# Designing a minibinder against a Tat pathway signal sequence domain protein

The target is a Tat pathway signal sequence domain protein from Alphaproteobacteria, or possibly one domain of it.

Target sequence: MRTVSAVAALMSALAVMGPTANAQESAGGQARDEDSSVLAELNKVETVEAGCRSFFLFRNGTDTTLTGFEMSLAVLDRDGIIDRLLTIDAAPLPARRTTLKLFDIPDMACEDVGELILHDIATCADDAGRTIDCFDLLRLSSRAGIPFVP

Starting binder sequence: MLVKMVREDDKFYTLHINPSGDPNDFHTFQTAAPKSKIKTLADLRAVAEERAKVYLGFVREYEGRQ

Here is the predicted structure of the unmutated complex.
């Protein structure tokens, strides 16, 4: 049993230690490889006895694994009045992967939620533990009939 | 399963749940549970297990479409 391919792995690992790991994105336009973003999507919601159960999808389109990622959300009612602030810990978000998360909005039927506003990114850290600015990376969407906006 | 309390207010615990207990598993989530439903360690385990089943069901449904 021989895994001679392991020799190639050591070369690839050393290249990834480089600043951009750009060897992985050599297939096309440099602009596409640098158009890196994280999609945060409110995918569906479901009213349960305890509140509004919310299902999130995070698509990490970057080469950086996020080991810390906390969103502070303002929850608005249908009159546009802030009901509360909630923090969602979505970490880890592996590089180039889609990650699914669940979060409950307590004591509020989904029908009474008018809007979710991304108030702040309270924590954002790369795989080296360095704090980075993730607001520039985020795109928001909603498929659940509740707007999810900055 | 690993469960951590990450926040608490007057009415709720906010829990971070890792259903597999593997620190390298990214299938983790956060949930808010009423303090009135969690008086004992057995209550905590029951809430966490129920919420983990919901979460993993969502994961399986999404992955089945891929």
């Amino acid at each position: 049993m021989r895994t001679v391919s392991a020799v190639a792995a050591l070369m690839s690992a050393l290249a990834v230690m480089g600043p951009t790991a750009n060897a992985q994105e050599s297939a096309g336009g440099q602009a596409r490889d640098e158009d890196s973003s994280v999609l945060a999507e409110l995918n569906k919601v479901e009213t349960v006895e305890a509140g509004c159960r919310s299902f999130f999808l995070f698509r990490n389109g970057t080469d950086t694994t996020l080991t810390g990622f906390e969103m502070s959300l303002a929850v608005l009612d249908r009159d546009g009045i802030i009901d509360r602030l909630l923090t969602i810990d979505a970490a880890p978000l592996p590089a180039r992967r889609t990650t699914l998360k669940l979060f409950d909005i307590p004591d509020m039927a989904c029908e009474d939620v008018g809007e979710l506003i991304l108030h702040d990114i309270a924590t954002c850290a790369d795989d080296a533990g360095r704090t980075i600015d993730c607001f520039d990376l985020l795109r928001l969407s909603s498929r659940a009939g509740i707007p999810f906006v900055p | 399963m690993l469960v951590k309390m990450v926040r608490e207010d007057d009415k709720f615990y906010t829990l971070h749940i890792n259903p597999s207990g593997d620190p390298n598993d990214f299938h983790t989530f956060q949930t808010a549970a009423p303090k009135s439903k969690i008086k004992t360690l057995a209550d905590l385990r029951a809430v966490a297990e129920e919420r983990a089943k919901v979460y993993l069901g969502f994961v399986r449904e999404y992955e089945g479409r891929q």

All structures and binding changes here are computed predictions, not laboratory observations.

## The helix and strands

Would we regret ordering Tyr55Met? In the starting design, our first incumbent, this helix tyrosine lies against target Leu100, Lys101 and Leu102 and hydrogen-bonds to the Leu100 backbone.

Probably, since predicted binding gets worse. Methionine reaches the same residues but cannot make the hydrogen bond, which suggests that nonpolar contact alone does not replace tyrosine.

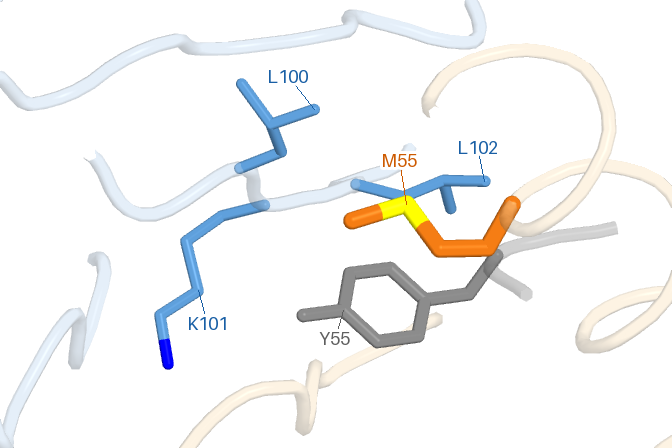
Tyr55Met beside target Leu100, Lys101 and Leu102, with the old side chain gray, the new one orange and target residues blue. Each close-up shows one of several predicted models, with close polar atoms joined by dashes; a bond that most other predictions lack is treated as absent in the text.

Where does Phe29Tyr stand against the incumbent? Phe29, on the binder's third strand, touches target Leu102.

It falls behind in predicted binding. Tyrosine still meets Leu102, but binder Tyr55 loses contact with target Lys101, so the added hydroxyl may disturb nearby packing.

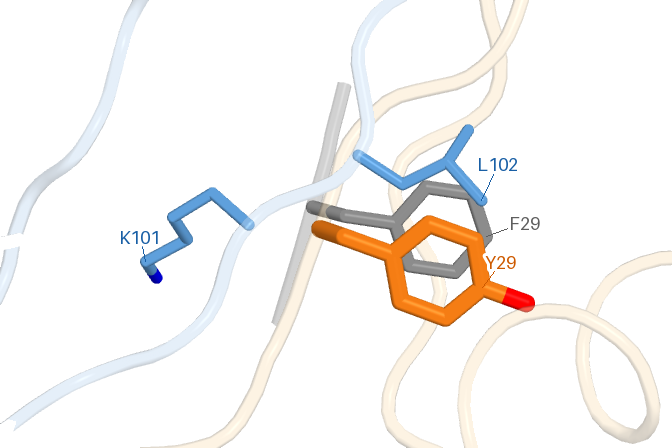
Phe29Tyr with target Lys101 and Leu102.

Does Ala32Tyr send binding up, down or flat? Ala32, farther along that strand, rests against target Pro106.

The prediction is flat, so alanine stays. Tyrosine keeps that contact, reaches target Leu86 and Phe103, and hydrogen-bonds to the backbone of target Thr87. There seems to be room for a ring, though the contacts do not explain why it gains nothing.

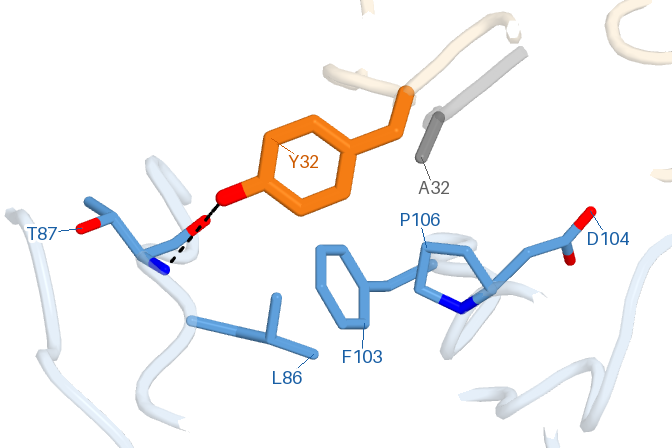
Ala32Tyr among target Leu86, Thr87, Phe103, Asp104 and Pro106.

Is Arg7Trp a change we would regret? Arg7, on the binder's first strand, touches target Thr87 and hydrogen-bonds to its backbone.

Not really: modelled binding is about the same, and the incumbent stands. Tryptophan finds no steady target contact, and the salt bridge from binder Glu50 to target Arg53 disappears. Neither interaction appears essential.

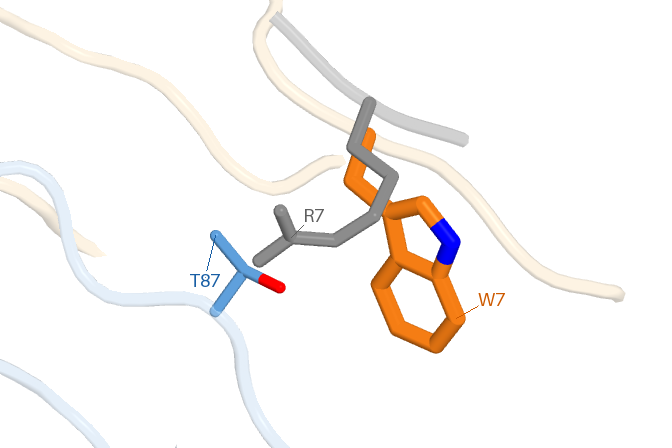
Arg7Trp near target Thr87.

## The loop, the helix face and the paired strand

How does Phe26Leu/Val54Thr/Phe58Leu compare with the incumbent? The binder's loop residue Phe26 touches target Pro92, Pro94 and Arg97, and its backbone bonds to Lys101. On the binder's helix, Val54 meets target Arg53 and Phe55, while Phe58 meets target Lys44, Phe55 and Leu100.

It trails in computed binding. Leu26 keeps the backbone bond and touches target Pro94 and Thr99, Thr54 has no steady contact, and Leu58 retains only target Phe55. Thinner hydrophobic coverage is a plausible cause, but no single change can be blamed.

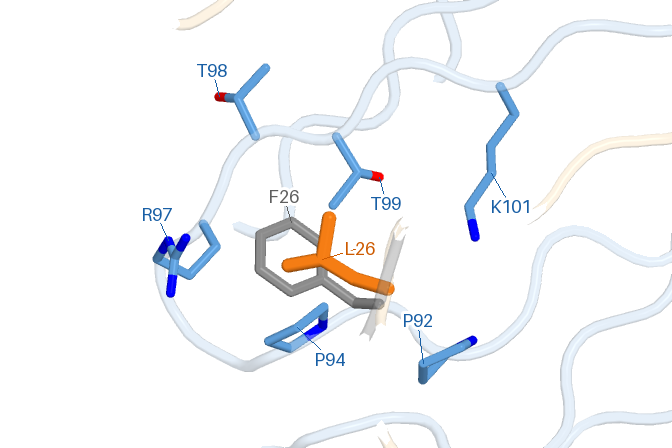
Phe26Leu with the target stretch that includes Pro92, Pro94, Arg97, Thr99 and Lys101.

Up, down or flat for Gln30Lys? Binder Gln30 hydrogen-bonds to the backbones of target Thr87 and Asp89, touches Ile88, and pairs backbone to backbone with Leu102.

Predicted binding goes down. Lysine trades these interactions for contact and a salt bridge with target Asp89. A charge pair is probably poor compensation for the bonds that align the binder's strand with the target's.

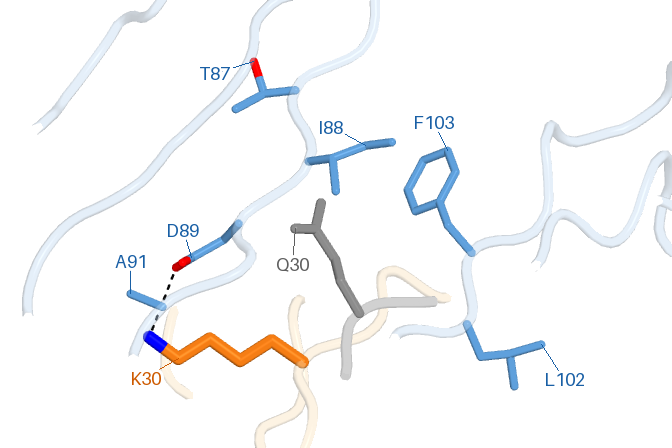
Gln30Lys near target Thr87, Ile88, Asp89 and Leu102.

Would ordering Thr31His be cause for regret? Thr31, on the binder's third strand, hydrogen-bonds to target Asp104.

Probably, as binding is expected to weaken. Histidine also bonds to Asp104, but binder Thr28 loses its backbone bond to target Lys101, and binder Glu50 and Arg51 lose their salt bridges to target Arg53 and Asp104. The larger ring may unsettle its surroundings.

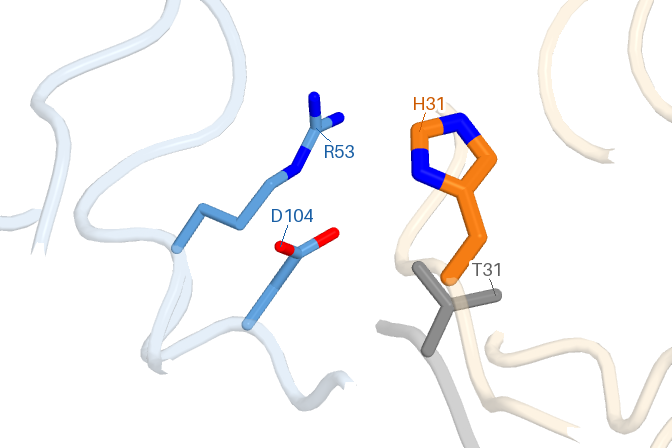
Thr31His with target Arg53 and Asp104.

Where does Ala32Lys land relative to the incumbent? The binder's alanine touches only target Pro106.

It lands behind in the prediction. Lysine also touches only Pro106, so the contacts do not explain the loss. Since tyrosine is tolerated here, an unpartnered charge seems a likelier cause than size.

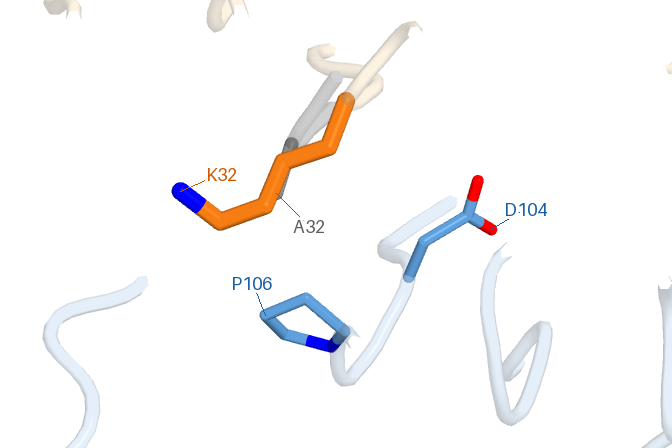
Ala32Lys beside target Asp104 and Pro106.

Which way, if any, does Tyr62Trp move binding? Near the end of the binder's helix, Tyr62 lies over target Leu57, Thr98 and Leu100.

Computed binding stays flat, and tyrosine is kept. Tryptophan covers both leucines but lets go of Thr98, suggesting that either aromatic ring can serve this hydrophobic patch.

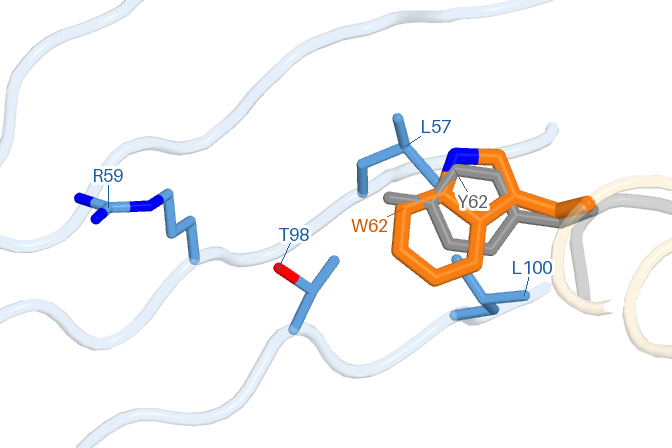
Tyr62Trp with target Leu57, Arg59, Thr98 and Leu100.

Would we be sorry to order Arg7Asn/Ala32His/Phe58His? In the incumbent, Arg7 bonds to target Thr87, Ala32 touches target Pro106, and Phe58 sits against target Lys44, Phe55 and Leu100.

Not really, because predicted binding holds about steady, though the changes are not adopted. Asn7 has no lasting contact. His32 keeps target Pro106 and adds hydrogen bonding to Asp104, while His58 bonds to target Lys44 and keeps Phe55 but loses Leu100. Gains and losses may cancel, but this round cannot separate them.

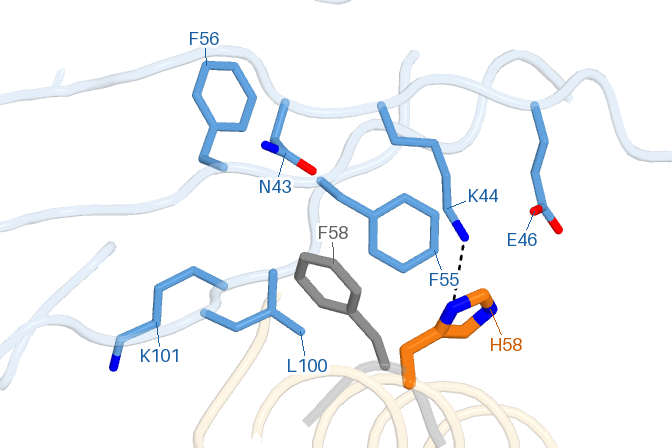
Phe58His amid target residues including Lys44, Phe55 and Leu100.

Is Tyr55Ala ahead of, behind or level with the incumbent? The binder's tyrosine spans target Leu100, Lys101 and Leu102 and bonds to the Leu100 backbone.

It is behind in modelled binding. Alanine reaches only Leu102, and binder Glu61 loses its salt bridge to target Lys44. As with methionine, the likely cost is losing a ring that both covers the target strand and positions a hydroxyl at its backbone.

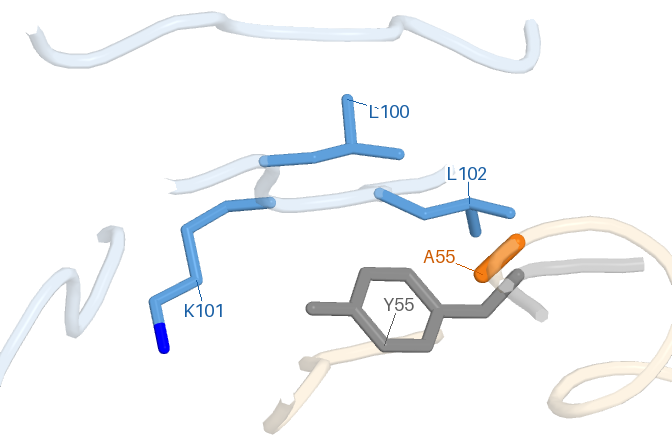
Tyr55Ala facing target Leu100, Lys101 and Leu102.

Does binding rise, fall or hold with Gln30Leu? The binder's glutamine touches target Ile88 and bonds to the backbones of Thr87, Asp89 and Leu102.

It falls in the prediction. Leucine merely touches target Asp89. Both a charged and a nonpolar replacement lose the hydrogen bonds, which points to a role for glutamine's amide, a group that can both donate and accept them.

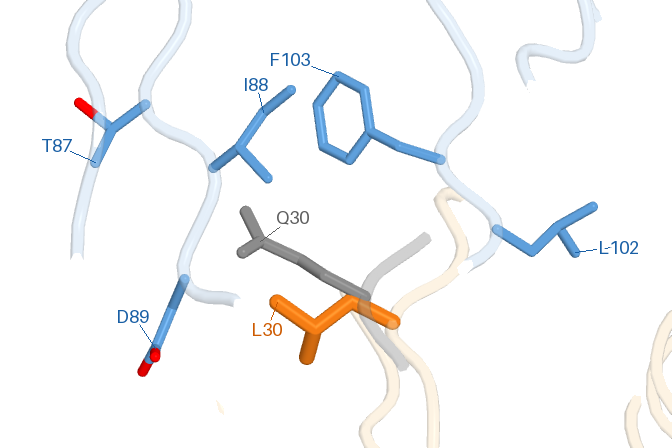
Gln30Leu with target Thr87, Ile88, Asp89, Leu102 and Phe103.

Would we regret Thr31Ala? The binder's threonine makes a hydrogen bond to target Asp104.

No, predicted binding improves, and this variant becomes the incumbent. Alanine has no steady target contact, so the contacts do not explain the gain. Given that histidine keeps the bond and fares worse, small size may matter more here than a polar partner.

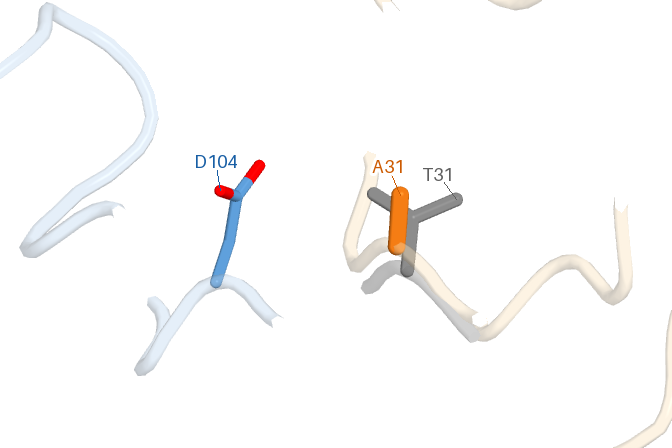
Thr31Ala beside target Asp104.

## The loop beside the target's prolines

Where does Phe26Pro stand against the incumbent, which now carries Ala31? In this design, Phe26 touches target Pro94 and Arg97.

It moves ahead in computed binding and is carried forward. Proline meets Pro94 and makes a backbone hydrogen bond to target Lys101. Among other shifts, binder Ala32 gains a backbone bond to target Asp104 and binder Gln30 reaches target Phe103, while binder Glu50 and Arg51 lose their salt bridges. Proline's rigidity may hold the loop in a shape that seats the following strand better.

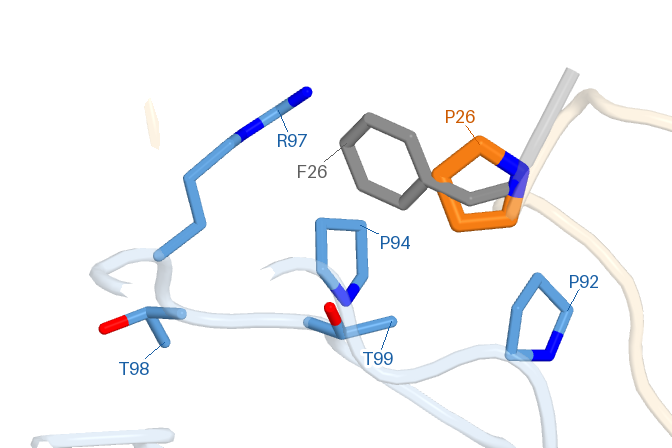
Phe26Pro with target Pro92, Pro94, Arg97, Thr98 and Thr99.

Is binding up, down or flat with Thr28Asn? This binder loop threonine hydrogen-bonds to target Lys101 through both backbone and side chain.

Predicted binding is up, and Asn28 joins the incumbent. It keeps the Lys101 bonds and adds another to the backbone of target Ala91, while binder Pro26 gains contact with target Pro92. The longer amide side chain probably ties the two loops together.

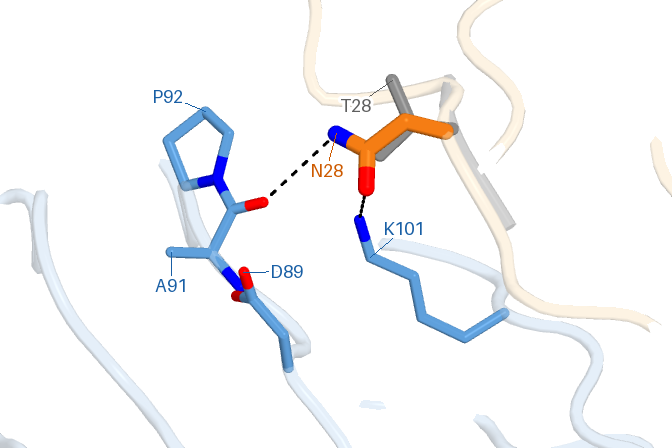
Thr28Asn among target Asp89, Ala91, Pro92 and Lys101.

## Around target Arg53, Phe55 and Ala50

Is Leu41Glu/Val47Ile/Arg51Val an order we would regret? On the binder's helix, Leu41 and Val47 have no steady target contact, while Arg51 sits near the like-charged target Arg53.

No, binding is expected to improve, and all three changes are kept. Glu41 and Ile47 still make no lasting contact, but Val51 nestles against target Arg53 and Leu102, and binder Gln30 gains backbone pairing with target Asp104. Replacing repulsion with packing is a plausible reason, although the round does not isolate any one change.

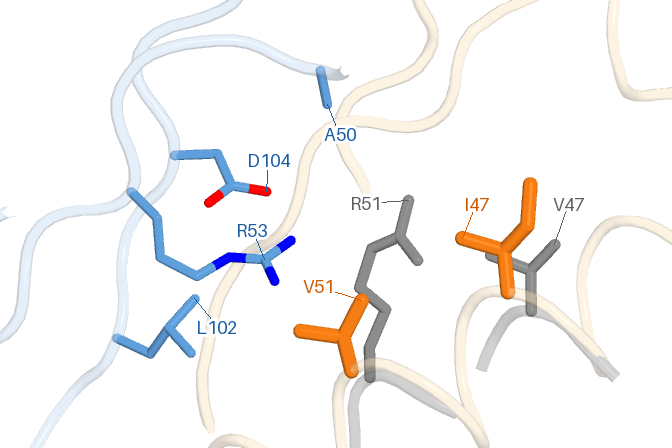
Arg51Val and Val47Ile with target Ala50, Arg53, Leu102 and Asp104.

How does Val54Asp measure up to this incumbent? Binder Val54 now touches only target Phe55.

It is level in predicted binding, so valine stays. Aspartate gives up that contact and forms a salt bridge with target Arg53, but also approaches the negative target Glu46. The attraction may be offset by repulsion and lost packing.

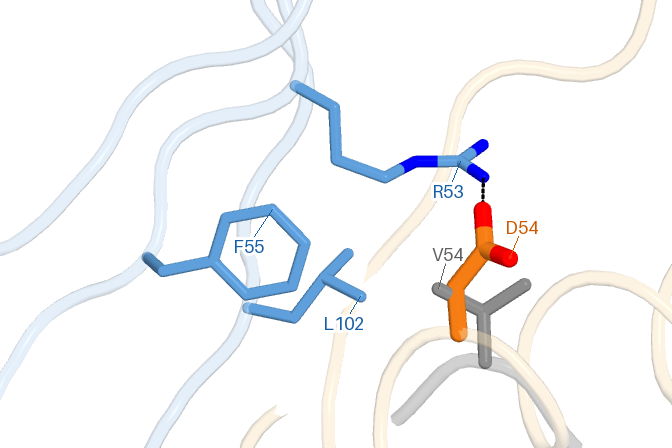
Val54Asp near target Arg53, Phe55 and Leu102.

Does Tyr55Ile push binding up, down or neither? Binder Tyr55 still covers target Leu100, Lys101 and Leu102 and bonds to the Leu100 backbone.

Modelled binding goes sharply down. Isoleucine touches target Phe55 and Leu102 but loses Leu100 and Lys101. Binder Asn28 also loses its backbone bond to target Lys101, and binder His16 and Val51 part from target Asp89 and Arg53, respectively. The short, branched side chain may disturb how the wider interface fits.

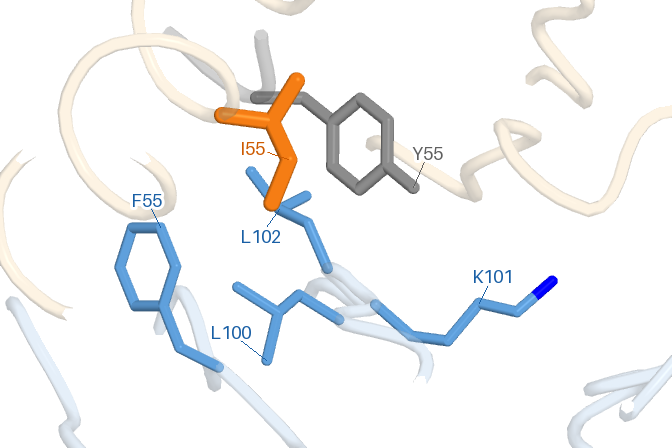
Tyr55Ile with target Phe55, Leu100, Lys101 and Leu102.

Would Phe12His be a regrettable order? Phe12, on the binder's second strand, touches target Ala50, Pro106 and Asp107.

Not really: predicted binding is about unchanged, and phenylalanine remains. Histidine keeps those contacts and bonds to the backbone of target Ala50, which binder Pro34 now also touches. The new bond may only repay the cost of taking a polar ring out of water.

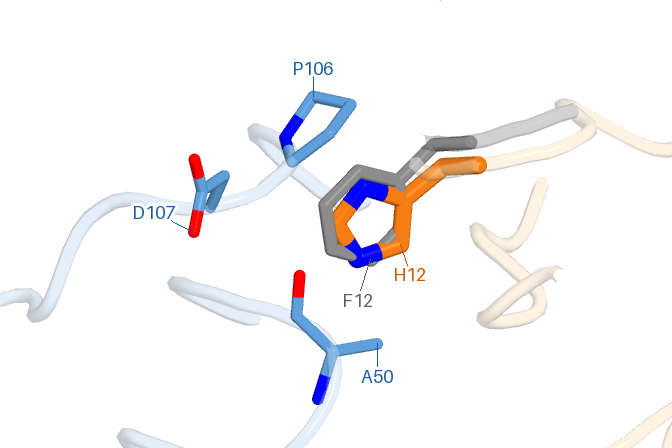
Phe12His beside target Ala50, Pro106 and Asp107.

## The whole interface

The best design comes from the Leu41Glu/Val47Ile/Arg51Val round and carries Phe26Pro/Thr28Asn/Thr31Ala/Leu41Glu/Val47Ile/Arg51Val in all. It is predicted to bind far better than the start, with a confidently modelled interface.

Final binder sequence: MLVKMVREDDKFYTLHINPSGDPNDPHNFQAAAPKSKIKTEADLRAIAEEVAKVYLGFVREYEGRQ

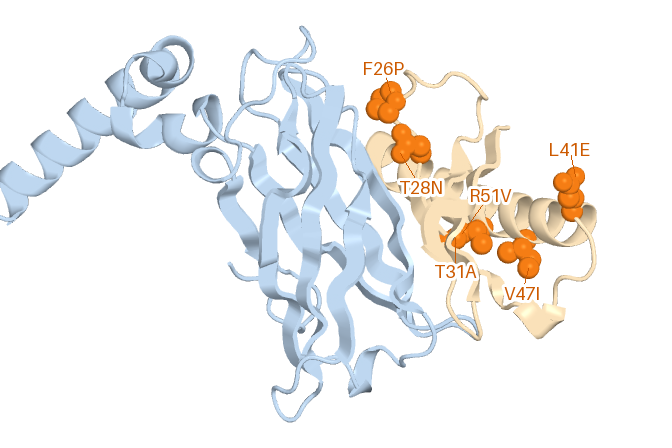
The final complex, with the target pale blue, the binder pale orange and side chains that differ from the start shown as orange spheres.

The predictions favor a binder that pairs a strand with target Leu102 and Asp104 and lays a hydrophobic helix face over target Phe55, Leu57 and Leu100. On that helix they favor tyrosine at position 55, where methionine, alanine and especially isoleucine do worse. Binder position 62 accepts tyrosine or tryptophan. Phe58 and the uncharged Val51 add to the binder's packing, though both positions are tested only in combinations.

Along the binder's strand, the predictions favor Phe29, Gln30 and a small Ala31, with alanine or tyrosine at 32. In the preceding loop they favor a rigid Pro26 and a hydrogen-bonding Asn28. Binder positions 7, 12 and 54 each tolerate the single replacement tried.

They argue against a hydroxyl on the binder's ring at 29, lysine or leucine at 30, histidine at 31 and lysine at 32. An extra hydrogen bond or salt bridge does not reliably improve predicted binding, so avoid adding one at the expense of the strand pairing or the contacts of binder Tyr55.